# Fitting a nanobody to ABRACL

The surface this nanobody covers is a patchwork of helices and loops, with hydrophobic side chains beside a pair of acidic aspartates. It belongs to ABRACL, a Costars family protein from Xenopus laevis. All structures and binding effects described here are computed, not measured.

Target sequence: MNVDHEVNLLVGEIRRLGSKGNDGKFSVKFGVLFSDDKCANLFEALVGTLKAAKKRKIITYQGELLLQGVHDNVDIVLLQD

Starting nanobody: QLQLVESGGGLVQAGGSMRLSCAASGTSSIYAAGWHRQAPGKQRELVARIFSDYTRYDDSVKGRFTISRDNTKNTVYLQMNSLKVEDTAVYYCAARAKLPPGTFRPGPKYWGQGTQVTVSS

A model of the two together, with the target as the first chain:
Amino acid sequence: MNVDHEVNLLVGEIRRLGSKGNDGKFSVKFGVLFSDDKCANLFEALVGTLKAAKKRKIITYQGELLLQGVHDNVDIVLLQD
Amino acid sequence: QLQLVESGGGLVQAGGSMRLSCAASGTSSIYAAGWHRQAPGKQRELVARIFSDYTRYDDSVKGRFTISRDNTKNTVYLQMNSLKVEDTAVYYCAARAKLPPGTFRPGPKYWGQGTQVTVSS
Repeated sequence: MNVDHEVNLLVGEIRRLGSKGNDGKFSVKFGVLFSDDKCANLFEALVGTLKAAKKRKIITYQGELLLQGVHDNVDIVLLQD
Repeated sequence: QLQLVESGGGLVQAGGSMRLSCAASGTSSIYAAGWHRQAPGKQRELVARIFSDYTRYDDSVKGRFTISRDNTKNTVYLQMNSLKVEDTAVYYCAARAKLPPGTFRPGPKYWGQGTQVTVSS
């Protein structure tokens, strides 16, 4: 497993599936990422990749937990331009 | 488990409209759904996807096609307007079954048998 590689892929998927807000940052709902077929093939454990990206300050989202079916509407915000 | 049955396909003149329906049945509900199409000699391609109220469209159909769902009928729709000959294809409904909250991977994906849409000039 290469977490650095998966985090780089995640940035691309957030840009692909998300939308750019007035603050210039891409964001996407967790459930949109989780349900996407390409993301399902790219990431063995999407939540683990999201946690790693948050720890590295590449993305942010509210709270500690991302449980599908519970946190589907949590915004995943890309912190890079 | 999900079983998906498409309906609404057929022959239509270019510029016309058609609505496809995908009725889901079984022990599970729909988590996410989409429409794909496969034209002769081409690969199957995603046309539209819906998750909750979030939709996404292939660029070739934006502004012409609308995906929607009716949760009370467990049915997904594709409204196709301003049809072009290039839209001729077999259209397939696909959906992922809803799994218990907290599941780490999305549920299994199910496919319908497909419905032919033919757009004549």

Residues are numbered sequentially along each chain, not by an antibody scheme. Each trial changes the best nanobody so far, called the parent sequence.

## Trial 1: Ala32Ser/Pro106Arg

Problem: Ala32, in the binding loop CDR1, grazes target Ser35, while Pro106 in CDR3 rests on target Phe34. What does Ala32Ser/Pro106Arg do?

Solution: Predicted affinity rises, and both changes enter the parent sequence. Arg106 hydrogen-bonds to the backbone of target Phe34 and lies against both it and target Ala40. Ser32 still only grazes the surface, but binder Arg49 gains a hydrogen bond to target Ser35. Either change could be responsible.

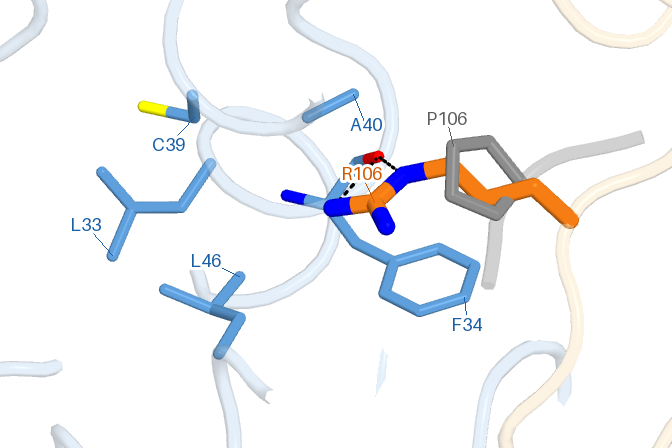
Pro106Arg near target Phe34 and Ala40, with the old side chain gray, the new one orange and target residues blue. Each close-up shows one of several predicted models, with close polar atoms joined by dashes; the text follows the consensus of the predictions, so the two can differ.

## Trial 2: Arg56Trp

Problem: Arg56 in CDR2 hydrogen-bonds to the backbone of target Leu17. How does tryptophan compare?

Solution: Predicted affinity holds steady, and the parent sequence stays. Trp56 merely brushes target Arg16, suggesting that the lost bond contributes little.

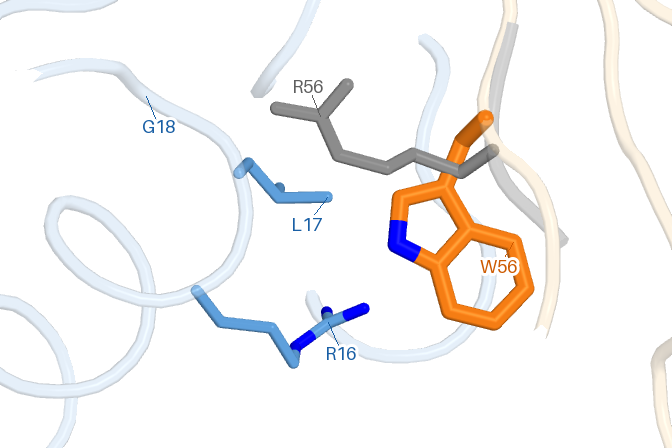
Arg56Trp beside target Arg16, Leu17 and Gly18.

## Trial 3: Arg106Val

Problem: Arg106 contacts target Phe34 and Ala40. What happens with a short, branched valine?

Solution: The design is less likely to bind, by the model, so arginine remains. Val106 still touches target Phe34 but loses the backbone bond and target Ala40. Covering less of this patch may account for the cost.

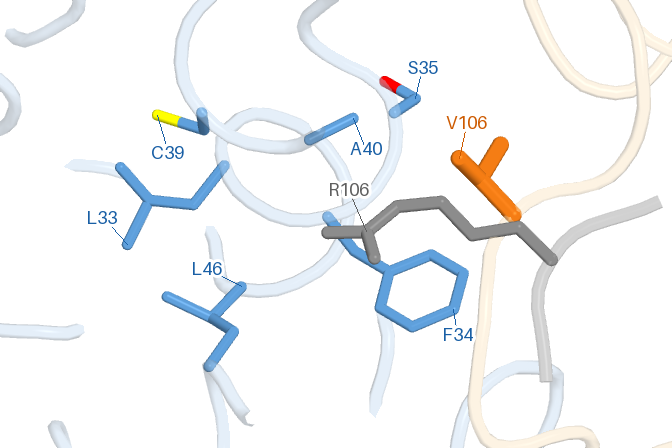
Arg106Val with target Phe34, Ser35 and Ala40.

## Trial 4: Phe51Tyr

Problem: Phe51 in CDR2 nestles against target Gly31, Val32, Ser35 and Asp72. What does adding tyrosine's hydroxyl do?

Solution: Computed affinity is about the same, and Phe51 stays. Tyr51 keeps these contacts and hydrogen-bonds to target Asp72. The new bond may only repay the cost of taking polar groups out of water.

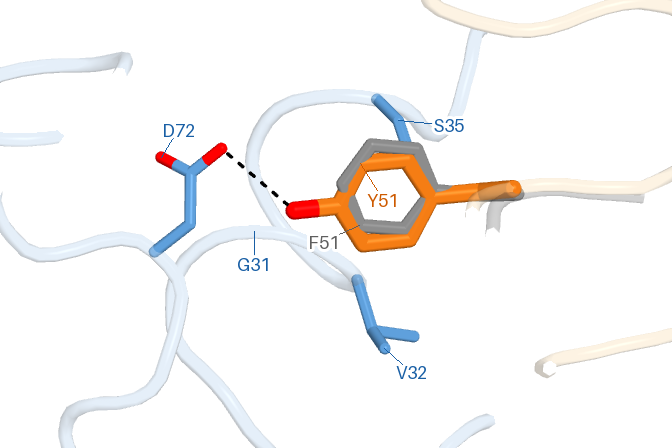
Phe51Tyr among target Gly31, Val32, Ser35 and Asp72.

## Trial 5: Phe51Gln

Problem: What if flexible, polar glutamine replaces the same ring against target Gly31 and Val32?

Solution: Predicted affinity falls sharply, and the change is dropped. The model cannot place the nanobody reliably, so there are no new contacts to interpret. This patch probably needs the broad aromatic face that phenylalanine and tyrosine share.

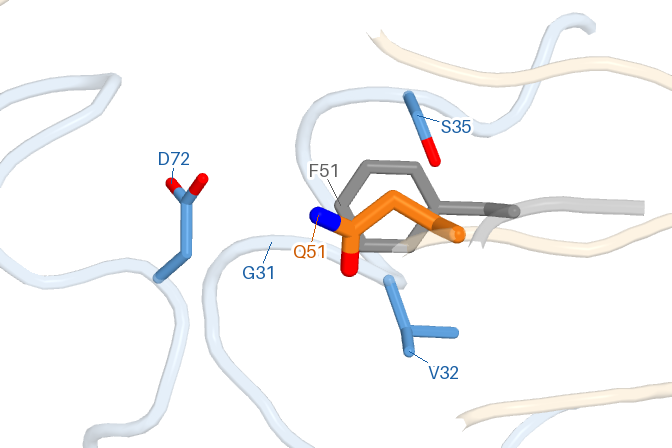
Phe51Gln with target Gly31, Val32, Ser35 and Asp72.

## Trial 6: Arg106Pro

Problem: Arg106 bonds to the backbone of target Phe34 and reaches target Ala40. What does restoring proline do, with binder Ser32 in place?

Solution: Modelled affinity hardly moves, and the parent sequence keeps arginine. Pro106 now touches both target residues, while binder Arg105 gains hydrogen bonds to the target backbone. Arginine at 106 thus looks dispensable, which points to Ala32Ser as the source of the first trial's gain.

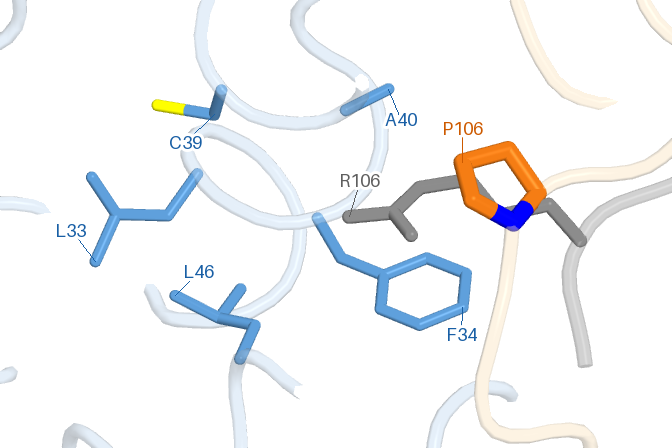
Arg106Pro near target Phe34, Ala40 and Leu46.

## Trial 7: Leu99Tyr/Thr103Ser

Problem: In CDR3, Leu99 skims target Gln68, and Thr103 hydrogen-bonds to it, including backbone to backbone. How does Leu99Tyr/Thr103Ser fare?

Solution: Predicted affinity falls, so neither change is kept. The backbone of Tyr99 bonds to target Gln68, but Ser103 has no stable contact and binder Pro100 loses its own bond to that glutamine. The loop may sit less well, though neither change can be singled out.

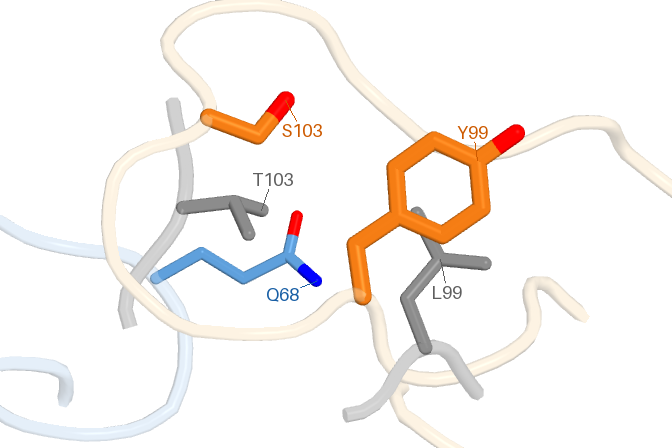
Leu99Tyr/Thr103Ser around target Gln68.

## Trial 8: Pro101Asn

Problem: Pro101 in CDR3 lies against target Gly69. What follows from putting asparagine there?

Solution: By the model, binding becomes less likely, and proline stays. Asn101 retains the contact, although binder Tyr54 and Arg56 lose theirs with target Leu17. Proline restricts the backbone, so its value may lie in holding the loop's shape.

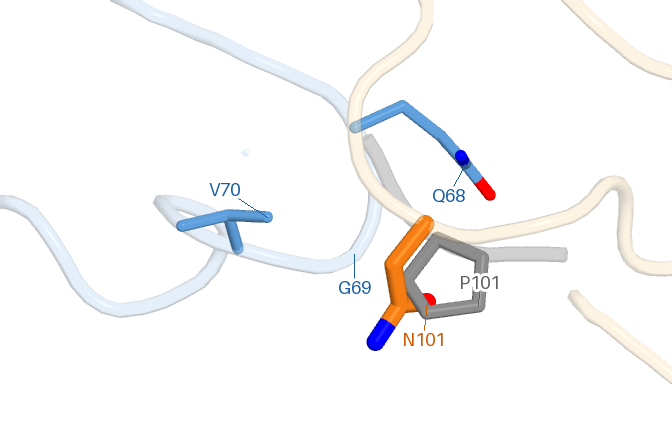
Pro101Asn beside target Gln68, Gly69 and Val70.

## Trial 9: Arg105Gly

Problem: Arg105 in CDR3 makes only glancing contact with target Phe34 and Gln68. What does removing its side chain do?

Solution: Predicted affinity rises, and Gly105 joins the parent sequence. Its own contacts remain marginal, while binder Lys109 settles against target Asp37. Glycine may permit a more comfortable turn, but the contacts offer no clear explanation.

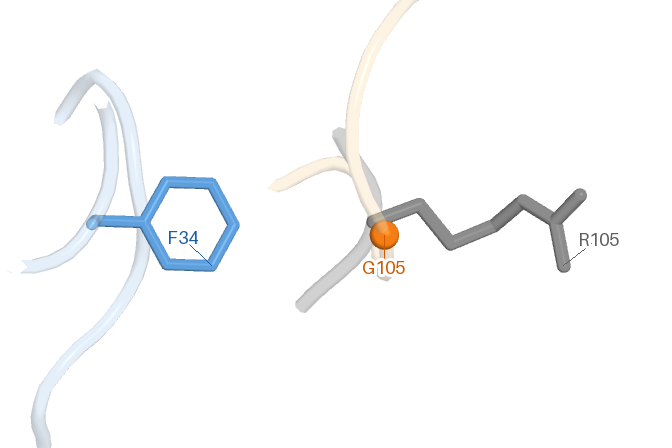
Arg105Gly near target Phe34.

## Trial 10: Ser32Ala

Problem: Ser32 only brushes target Ser35. What happens when it returns to alanine?

Solution: The nanobody is less likely to bind, by the model, so Ser32 is retained. Ala32 touches just as lightly, but binder Arg49 shifts its salt bridge from target Asp36 to Asp37. The serine hydroxyl may act indirectly, helping to position that arginine.

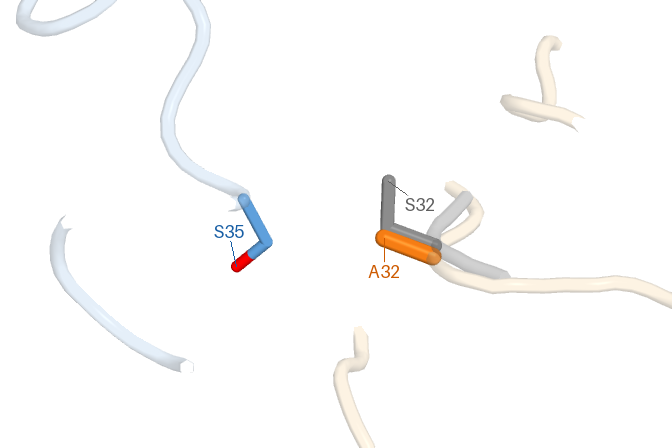
Ser32Ala beside target Ser35.

## Trial 11: Arg49Leu

Problem: Arg49 in CDR2 hydrogen-bonds to target Ser35 and forms a salt bridge with target Asp36. How does leucine do here?

Solution: Computed affinity falls steeply, and the change is discarded. No reliable binding arrangement emerges. Leucine offers neither charge nor side-chain hydrogen bonds, probably leaving this polar patch without a partner.

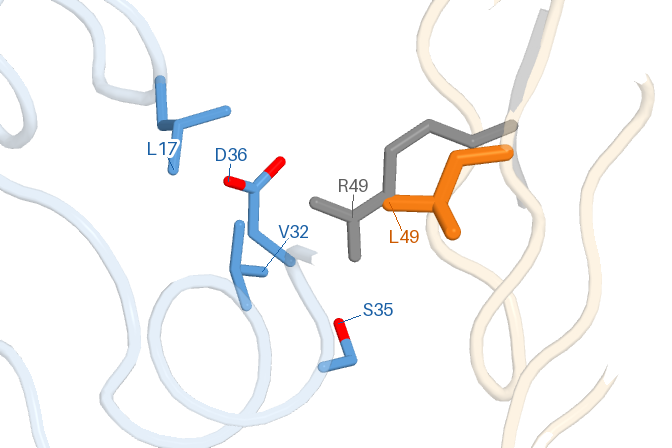
Arg49Leu with target Leu17, Val32, Ser35 and Asp36.

## Trial 12: Thr103Ser

Problem: Thr103 now bonds to target Gln68 through its backbone. What does Thr103Ser do alone?

Solution: Predicted affinity is essentially unchanged, and threonine stays. Ser103 only grazes target Gln68, so the bond seems expendable. This casts suspicion on Leu99Tyr in trial 7, although the parent sequence has since changed.

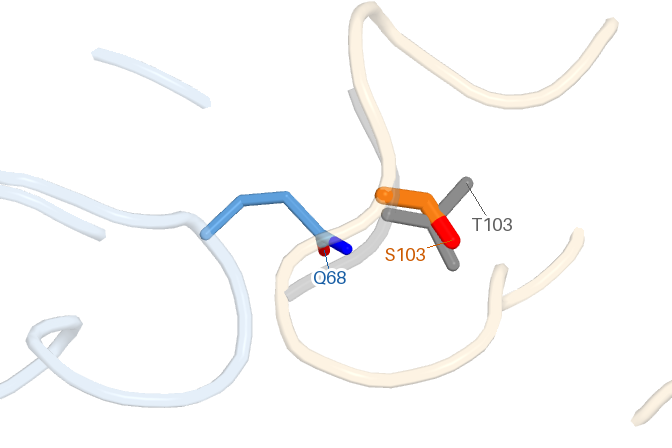
Thr103Ser next to target Gln68.

## Trial 13: Phe51Thr

Problem: Phe51 covers target Gly31, Val32, Ser35 and Asp72. What is the effect of a small, branched threonine?

Solution: The model finds binding far less likely, and Phe51 remains. As with glutamine, the nanobody has no dependable placement, supporting the idea that this site needs a ring.

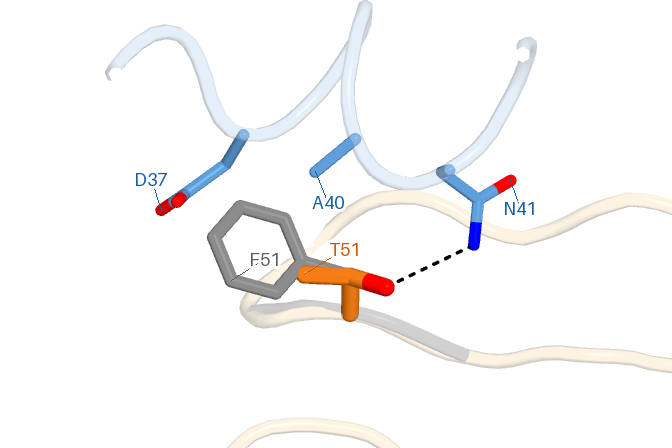
Phe51Thr, with the old binder laid onto the new pose, near target Asp37, Ala40 and Asn41.

## Trial 14: Ser28Asp

Problem: Ser28 in CDR1 has no lasting contact with the target. What does a negatively charged aspartate do?

Solution: Predicted affinity rises slightly, and the change is kept. Asp28 also lacks a stable contact, while binder Arg56 now leans on target Leu17. The cause of this small gain is unclear.

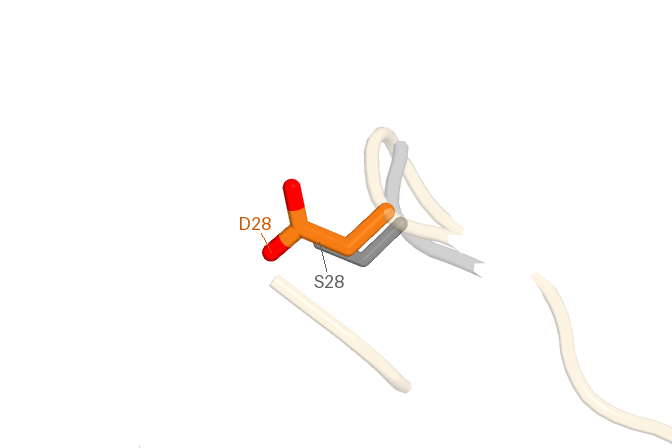
Ser28Asp, with no target residue close enough to be drawn.

## What ABRACL wants from a binder

The best design carries Ser28Asp/Ala32Ser/Arg105Gly/Pro106Arg. By the model, it is far more likely to bind than the starting nanobody, though confidence in its interface is moderate.

Final sequence: QLQLVESGGGLVQAGGSMRLSCAASGTDSIYSAGWHRQAPGKQRELVARIFSDYTRYDDSVKGRFTISRDNTKNTVYLQMNSLKVEDTAVYYCAARAKLPPGTFGRGPKYWGQGTQVTVSS

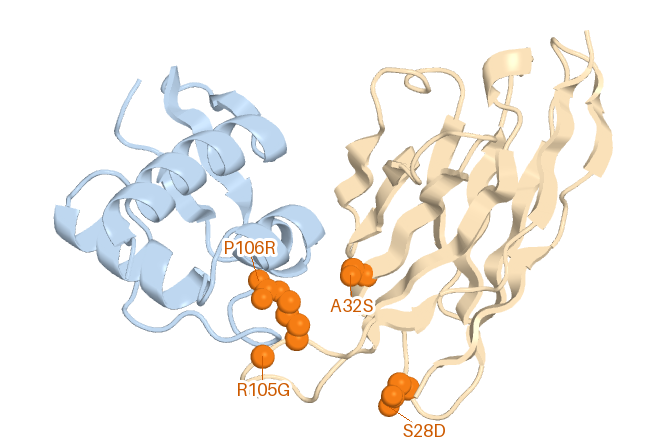
The final complex, with the target pale blue, the binder pale orange and side chains that differ from the start as orange spheres.

The predictions favor two anchors in CDR2: phenylalanine or tyrosine at 51, over target Gly31 and Val32, and arginine at 49, facing target Ser35 and Asp36. Serine at binder position 32 is preferred to alanine, perhaps because it supports that arginine.

In CDR3, they favor proline at 101 and glycine at 105, in a loop whose backbone bonds to target Gln68. Arginine and proline serve about equally at 106, against target Phe34 and Ala40. Binder Arg96 and Lys109 form salt bridges with target Asp37, but no trial tests them.

Above all, the predictions argue against replacing the ring at 51 with a smaller polar side chain, or the charge at 49 with leucine. They also disfavor Pro101Asn, Arg106Val and the Leu99Tyr/Thr103Ser pair.